Student: The target is a DUF5648 domain-containing protein from Leucoagaricus sp. SymC.cos, with this sequence: MSNGVWNDHFYATSSPEIGAAGPGGFVEELPAGYVFLTQVPGTTPLYRCFFPAPANDHFHTANKAEFDEAVSNGCQPVEPVSGTIGFLYSRRVCGAIPLYRVYNPITMDHFYTSNKAERDTAVSSGGYKSEGIVGYVLRA

The starting design is a 93-residue minibinder: QKRRKRLEKMAKRLLRYLKAGSKESKKEAKKFLRETAKEMFEAEGVPKKEIELVLDDLEDLLDMMADQVAEGDDAQVQRLMDQMMELVEEAMQ

Co-folded model of the target and the binder:
């Protein structure tokens, strides 16, 4: 690992709202992992934008084409306006682990986690569908 | 170019297995994926411990693709396939 953990990090909640679906009940939010503030070798930009009402949903991707499509569909990159919130690994290096993305089309909500069991629960009983691996983050 | 053609052939065969839709064809897809990717990684000198982790991630992506094939979401299947092929390429760099 060339840079270790920085003071900026990415958070994704494991718990959708009460009664929707997910790992169950209220849980204290934990960071899904850490990303770099500046690009280091082996990393790629992580983009974020916000789908306003009715979804009220933050969207994350490392795929620029996917990000641009989301923006063209009304997703708003607002801090920063570029949408780049950091840099994460594109593969398993330096102890980085997968950041999973899942989507519930009924609640129009994305959920992000690096905990595979949490992802599996969201898919099996939470109404979420897997959208793959966003990239690789450093453990919290 | 030779690597790209091999990846394209692997992707086409995986999709064929998954579209067959049976539990047995899914098992065959997983076996084919692990054997083919492992051979490529070993040929490129990827460390053994790293190979097993990447193969686990690739198999996880294949499971996701199988679910999307069953749901008939062709766009999502293609997105996951592209992600899988990119991961294979990245692991060999």
């Amino acid at each position: 690992m060339s840079n270790g953990v920085w003071n900026d990090h990415f958070y994704a909640t494991s718990s959708p709202e009460i009664g929707a679906a997910g790992p169950g009940g209220f849980v204290e939010e934990l960071p899904a992992g850490y990303v770099f503030l500046t690009q280091v070798p082996g990393t790629t930009p992580l983009y974020r934008c916000f789908f306003p009402a009715p979804a009220n949903d933050h969207f994350h991707t490392a795929n620029k084409a996917e990000f641009d499509e989301a923006v063209s569909n009304g997703c708003q990159p607002v801090e920063p306006v570029s949408g780049t919130i950091g840099f994460l690994y594109s593969r398993r290096v330096c102890g980085a682990i997968p950041l999973y993305r899942v989507y519930n089309p009924i609640t129009m909500d994305h959920f992000y986690t690096s905990n595979k069991a949490e992802r599996d629960t969201a898919v099996s009983s939470g109404g979420y569908k897997s959208e793959g691996i966003v990239g690789y983050v450093l453990r919290a | 170019q030779k690597r790209r053609k091999r990846l394209e052939k692997m992707a086409k065969r995986l999709l064929r297995y998954l579209k067959a839709g049976s539990k047995e064809s899914k098992k065959e897809a997983k076996k084919f994926l692990r054997e083919t990717a492992k051979e490529m990684f070993e040929a490129e000198g990827v460390p053994k411990k790293e190979i097993e982790l990447v193969l686990d991630d690739l198999e996880d992506l294949l499971d996701m693709m199988a679910d999307q094939v069953a749901e008939g979401d062709d766009a999502q299947v293609q997105r996951l396939m592209d992600q899988m092929m990119e991961l294979v390429e990245e692991a060999m760099q």

Where do they meet?

Tutor: The binder's third and fourth helices lie against a target surface that includes the S90–R92 loop, the K129–I133 stretch, Y136, E66 and R119. All the structures and binding effects we discuss are computed, not measured. Each round alters the working design, meaning the best binder so far.

Student: The binder's L61 packs against target I133. What would you anticipate from L to K at position 61?

Tutor: A large predicted decline, with no reliable bound structure. Lysine probably puts a charge where I133 favors a nonpolar neighbor.

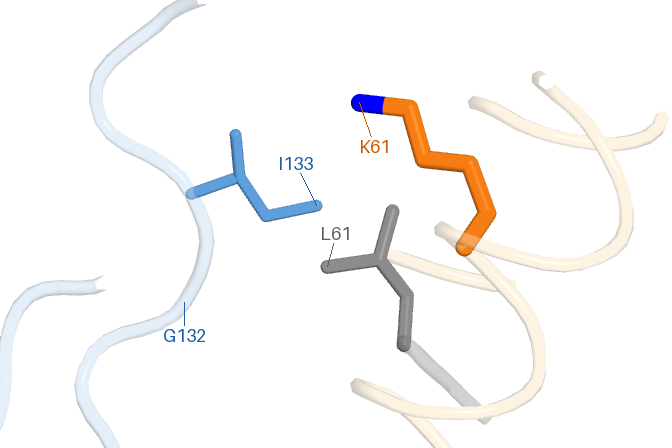
L to K at binder position 61 beside target G132 and I133, with the old side chain gray, the new one orange and target residues blue. Here and below, any dashes link polar atoms that lie close in one sampled model; the text goes by what most predictions agree on, which may be fewer bonds.

Student: E71 forms a salt bridge with target K129. Does E to D at position 71 raise binding?

Tutor: It does in the prediction, so this becomes the working design. The bridge remains, and binder Q68 gains a hydrogen bond to the backbone of target S130. The shorter acid may let the helix settle more snugly.

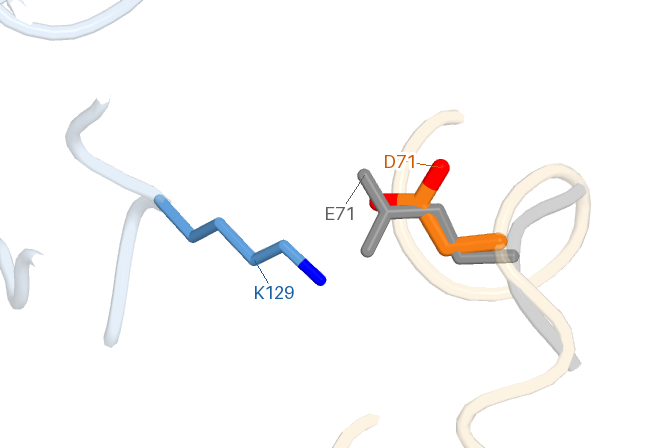
E to D at binder position 71, with target K129.

Student: Take L to E at position 53, L to A at 80 and L to F at 87. Those leucines respectively contact target R92, graze E131 and G132, and rest on Y136. Does binding improve or worsen?

Tutor: It is predicted to worsen sharply, with no convincing placement. Adding charge, removing bulk or introducing a ring could each disturb packing; we can't separate them.

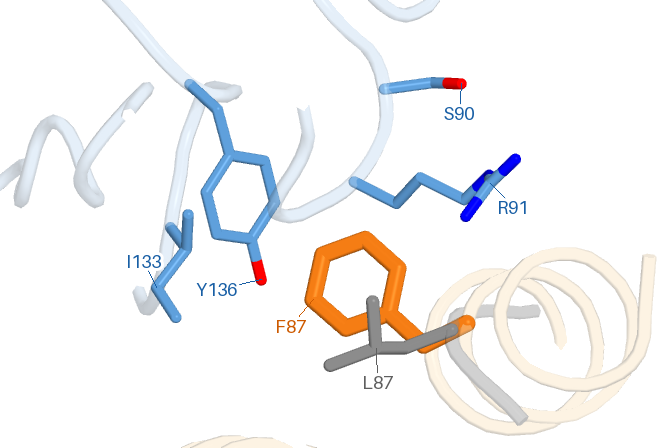
L to F at binder position 87, with target S90, R91, I133 and Y136.

Student: Q83 lies against target G132 and I133, hydrogen bonding to the I133 backbone. After Q to Y at position 83, is binding more or less avid?

Tutor: Far less avid, the prediction suggests, and no dependable complex emerges. Tyrosine is probably too bulky so near the target backbone, and poorly shaped to replace the amide's hydrogen bond.

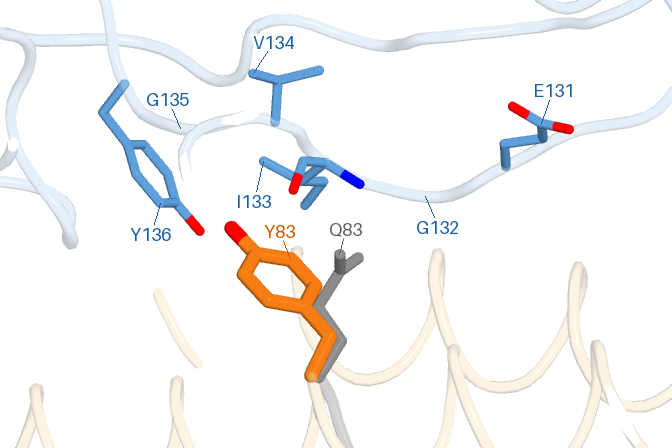
Q to Y at binder position 83, laid onto the earlier pose, with target E131 through Y136.

Student: R79 pairs with target E66, while E90 hydrogen bonds to target S90 and, through backbone, R91. What do you expect from R to L at position 79 with E to Q at 90?

Tutor: A steep computed decline. L79 touches E66 without a salt bridge, and Q90 keeps only the backbone bond. Leaving E66 without its charged partner may be costly, but neither substitution is isolated.

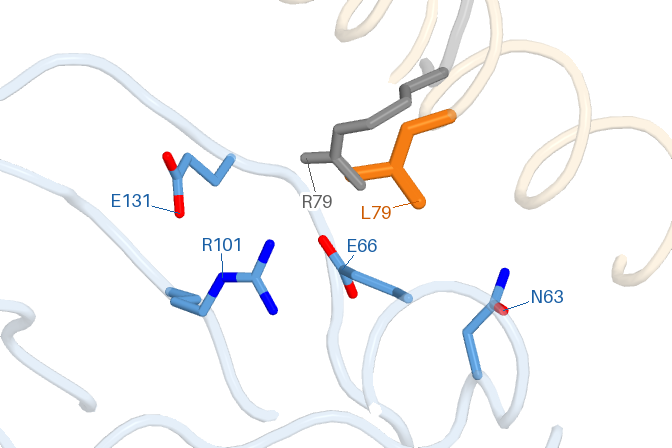
R to L at binder position 79, with target N63, E66, R101 and E131.

Student: D71 bridges to target K129. Does D to M at position 71 raise binding?

Tutor: No, it lowers predicted binding. Methionine packs against K129, but that apparently doesn't repay the lost charge attraction.

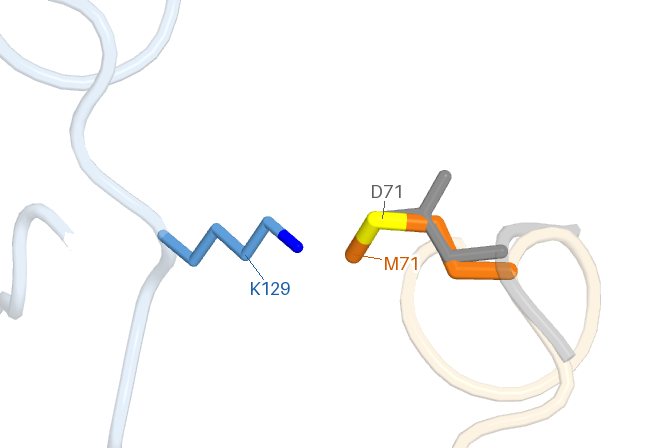
D to M at binder position 71, with target K129.

Student: Consider D to G at position 60, Q to T at 68 and A to R at 91. The old residues respectively pair with target R119, bond to the S130 backbone and brush R91. Better or worse?

Tutor: Much worse in the model, and the binder sits differently. Its G60 grazes target F36 and L138, its T68 meets C94, and its new arginine hydrogen bonds to T38 and the Q39 backbone. Losing a salt bridge while bringing like charges together may undermine the original arrangement.

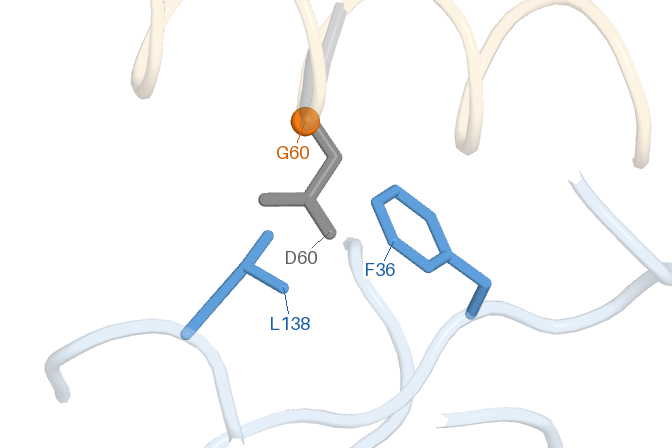
D to G at binder position 60, with the old binder laid onto the new pose near target F36 and L138.

Student: L53 leans on target R92, and A91 only skims target R91. With L to I at position 53 and A to D at 91, is binding more or less avid?

Tutor: Less avid, by prediction. I53 still contacts R92 and D91 forms a salt bridge with target R91, but binder D57 loses its hydrogen bond to target Y136. A new charge pair may not compensate for disturbing an existing contact.

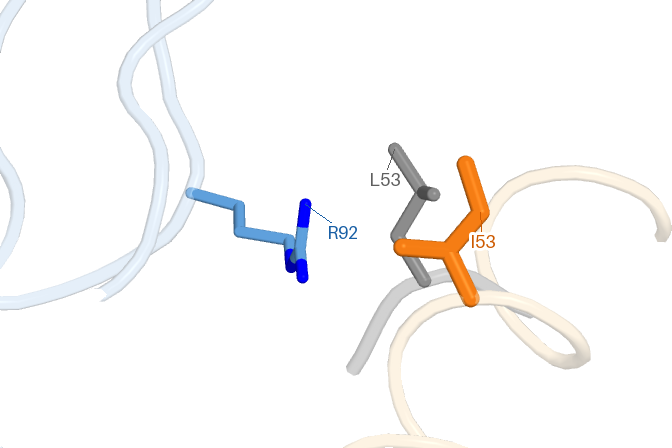
L to I at binder position 53, with target R92.

Student: What would you anticipate from L to M at position 61, R to M at 79 and L to N at 87? The originals meet target I133, E66 and Y136, respectively.

Tutor: A large predicted drop, without a trustworthy bound structure. Two nonpolar contacts change and the positive charge facing E66 disappears, so any of the three could be responsible.

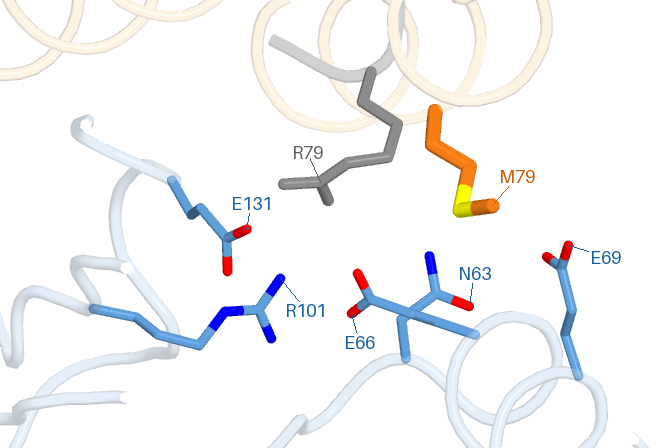
R to M at binder position 79, with target N63, E66, E69, R101 and E131.

Student: V54 has no consistent target contact, while L61 and L87 cover target I133 and Y136. Does V to Y at position 54, with L to E at 61 and L to D at 87, raise binding?

Tutor: No, computed binding falls steeply, and no clear pose forms. Burying acids against nonpolar surfaces is a likely cost, though the tyrosine may contribute too.

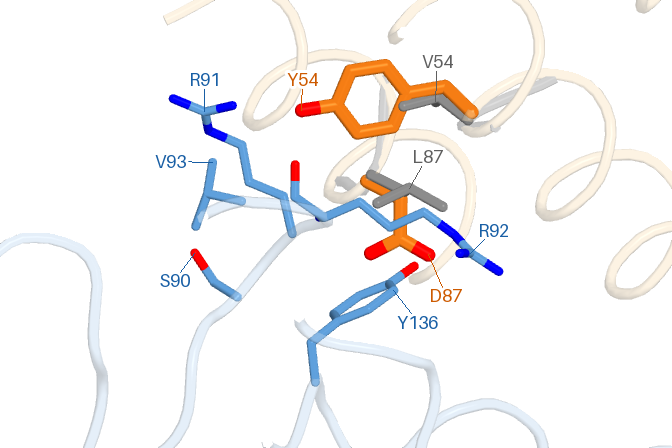
L to D at binder position 87 and V to Y at 54, laid onto the earlier pose, with target S90 through V93 and Y136.

Student: D57 touches target R92 and I133, forming a salt bridge with R92 and a hydrogen bond with Y136. A91 lightly contacts target R91. Do D to E at position 57 and A to F at 91 improve or worsen binding?

Tutor: They worsen it greatly in the prediction, leaving the placement uncertain. The longer acid may overshoot its partners, or the ring may crowd the loop.

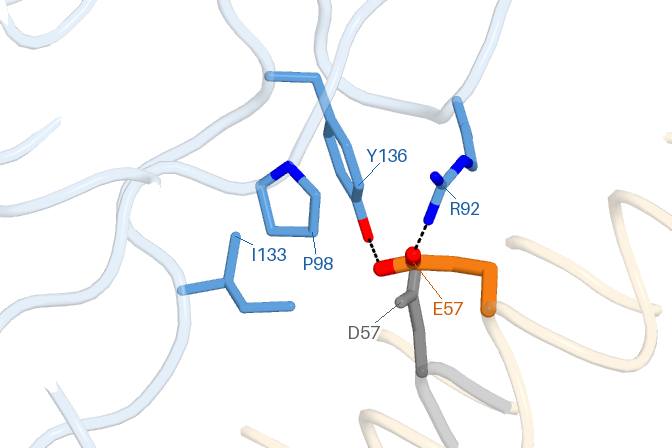
D to E at binder position 57, with target R92, P98, I133 and Y136.

Student: M64 nestles against target Y100, S130 and G132. After M to F at position 64, is binding more or less avid?

Tutor: Apparently neither; predicted binding is about level, so methionine stays. The ring meets target R119, V123 and S130, and binder E90 gains packing with target S90. However, binder L61 loses target I133 and Q68 loses its S130 bond, so gains and losses may cancel.

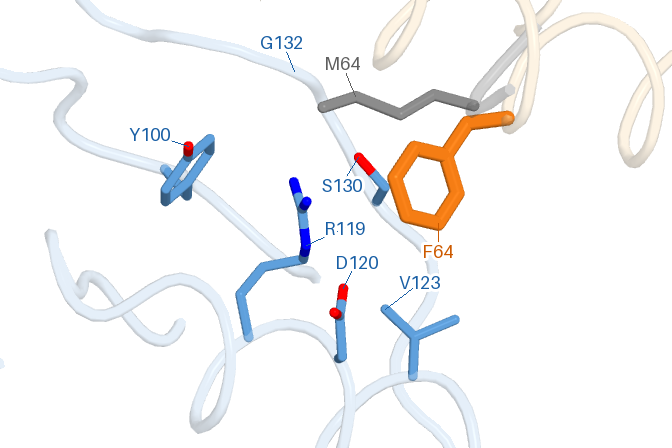
M to F at binder position 64, with target Y100, R119, D120, V123, S130 and G132.

Student: What about L to H at position 53, L to K at 80 and Q to H at 93? L53 contacts target R92, L80 grazes E131 and G132, and Q93 brushes R91.

Tutor: A large expected decline, with no credible complex. Making two leucines polar could harm the interface or the binder's own packing; the contacts don't settle which.

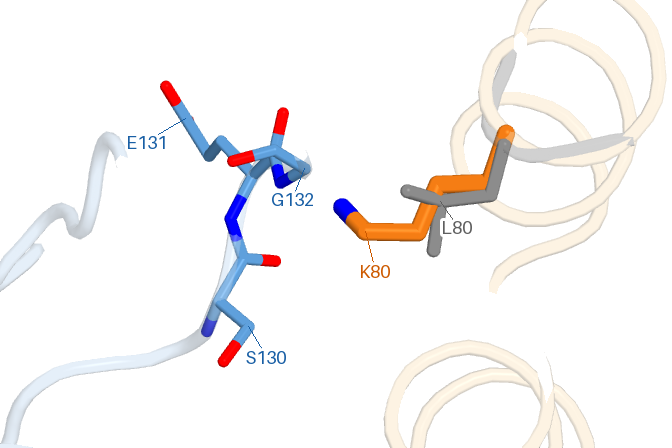
L to K at binder position 80, laid onto the earlier pose, with target S130, E131 and G132.

Student: E90 bonds to target S90 and, through backbone, R91, which A91 just reaches. Do E to A at position 90 and A to V at 91 raise binding?

Tutor: They do in the model, and both join the working design. The backbone bond survives, both residues pack against target R91, and binder Q83 gains a hydrogen bond to the target's E131 backbone. Small nonpolar groups probably suit the arginine's hydrocarbon stem. The S90 bond seems dispensable, which casts more suspicion on the earlier R to L at position 79.

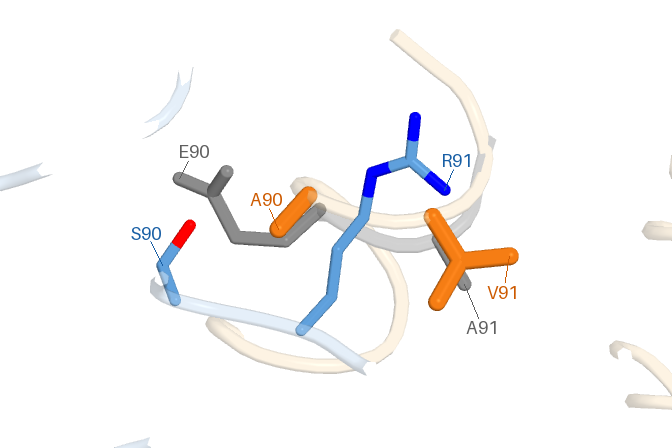
E to A at binder position 90 and A to V at 91, with target S90 and R91.

Student: D71 pairs with target K129, and L87 lies on target R91 and Y136. Do D to W at position 71 and L to M at 87 help or hurt?

Tutor: They hurt predicted binding. W71 packs on K129 without a salt bridge, and M87 retains only Y136. Binder Q83 gains packing with target I133 but loses its E131 bond, and A90 loses packing with target R91. Removing the acid again looks costly, though M87 may share the blame.

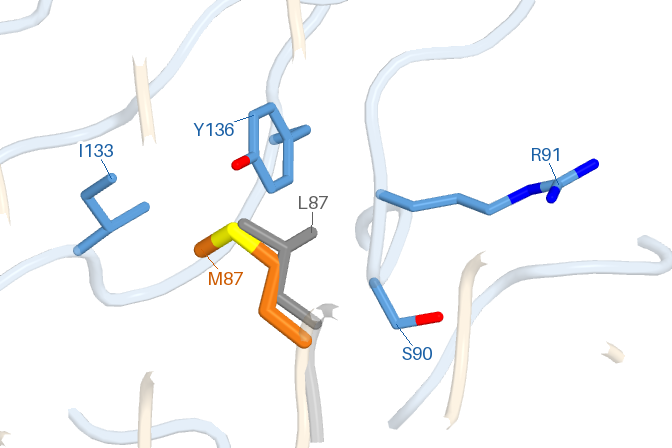
L to M at binder position 87, with target S90, R91, I133 and Y136.

Student: Q76 hardly reaches target E131. After Q to M at position 76, is binding more or less avid?

Tutor: More avid, the model suggests, and methionine enters the working design. It packs against E131, plausibly along that side chain's nonpolar portion, although binder D57 loses contact with target I133.

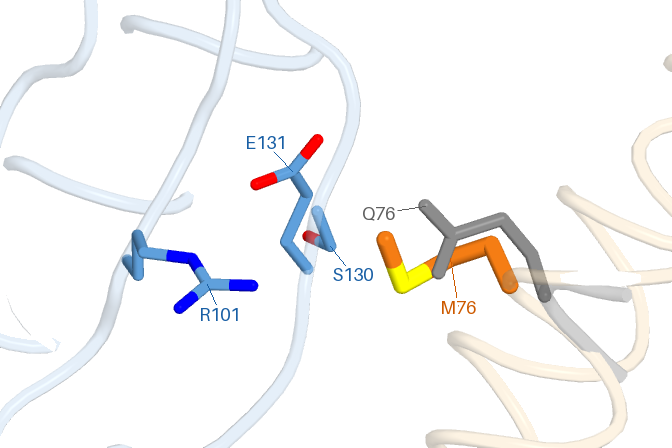
Q to M at binder position 76, with target R101, S130 and E131.

Student: What do you expect from Q to S at position 1, D to E at 56 and Q to H at 68? Only Q68 has a steady contact, its hydrogen bond to the target's S130 backbone.

Tutor: A predicted improvement, and all three carry forward. H68 keeps that bond, S1 and E56 make no regular target contact, and binder D57 regains target I133. These contacts don't clearly explain the gain or single out one substitution.

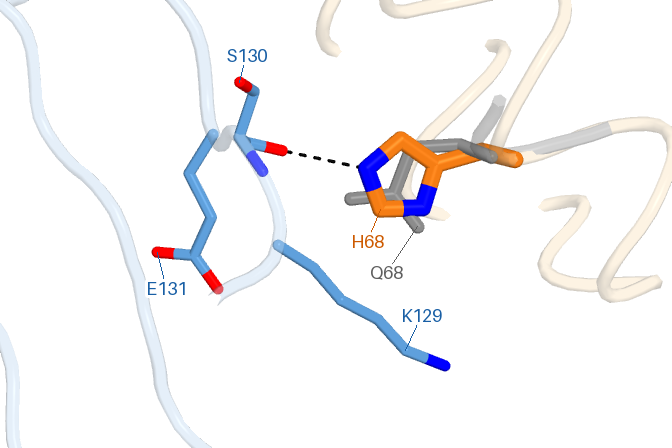
Q to H at binder position 68, with target K129, S130 and E131.

Student: Which design comes out best overall?

Tutor: That one, with a confidently modelled interface and far better predicted binding than the start. It carries S1, E56, H68, D71, M76, A90 and V91: SKRRKRLEKMAKRLLRYLKAGSKESKKEAKKFLRETAKEMFEAEGVPKKEIELVLEDLEDLLDMMADHVADGDDAMVQRLMDQMMELVEAVMQ

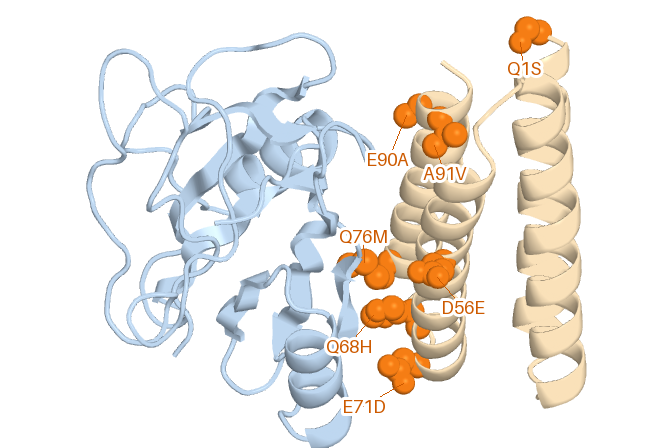
The whole final complex, with the target pale blue, the binder pale orange and side chains that differ from the start as orange spheres.

Student: So what does this target want from a binder?

Tutor: The predictions favor nonpolar packing surrounded by matched charges. Binder L61 covers target I133, L87 covers Y136 and R91, L53 meets R92, and M64 lies over S130 and G132, where phenylalanine also seems tolerated. At the edges, M76 suits target E131, while small nonpolar residues at 90 and 91 suit target R91.

Binder acids at 50, 57, 60 and 71 face target R91, R92, R119 and K129, respectively, with aspartate preferred at 71. Binder R79 pairs with a target glutamate, E66 initially and E69 in the final model. Q83 and H68 hydrogen bond to the target backbone.

The predictions argue against lysine at 61, tyrosine at 83 and losing the acid at 71. Replacing L53, D57, R79 or L87 also looks risky, though that evidence comes only from combined substitutions.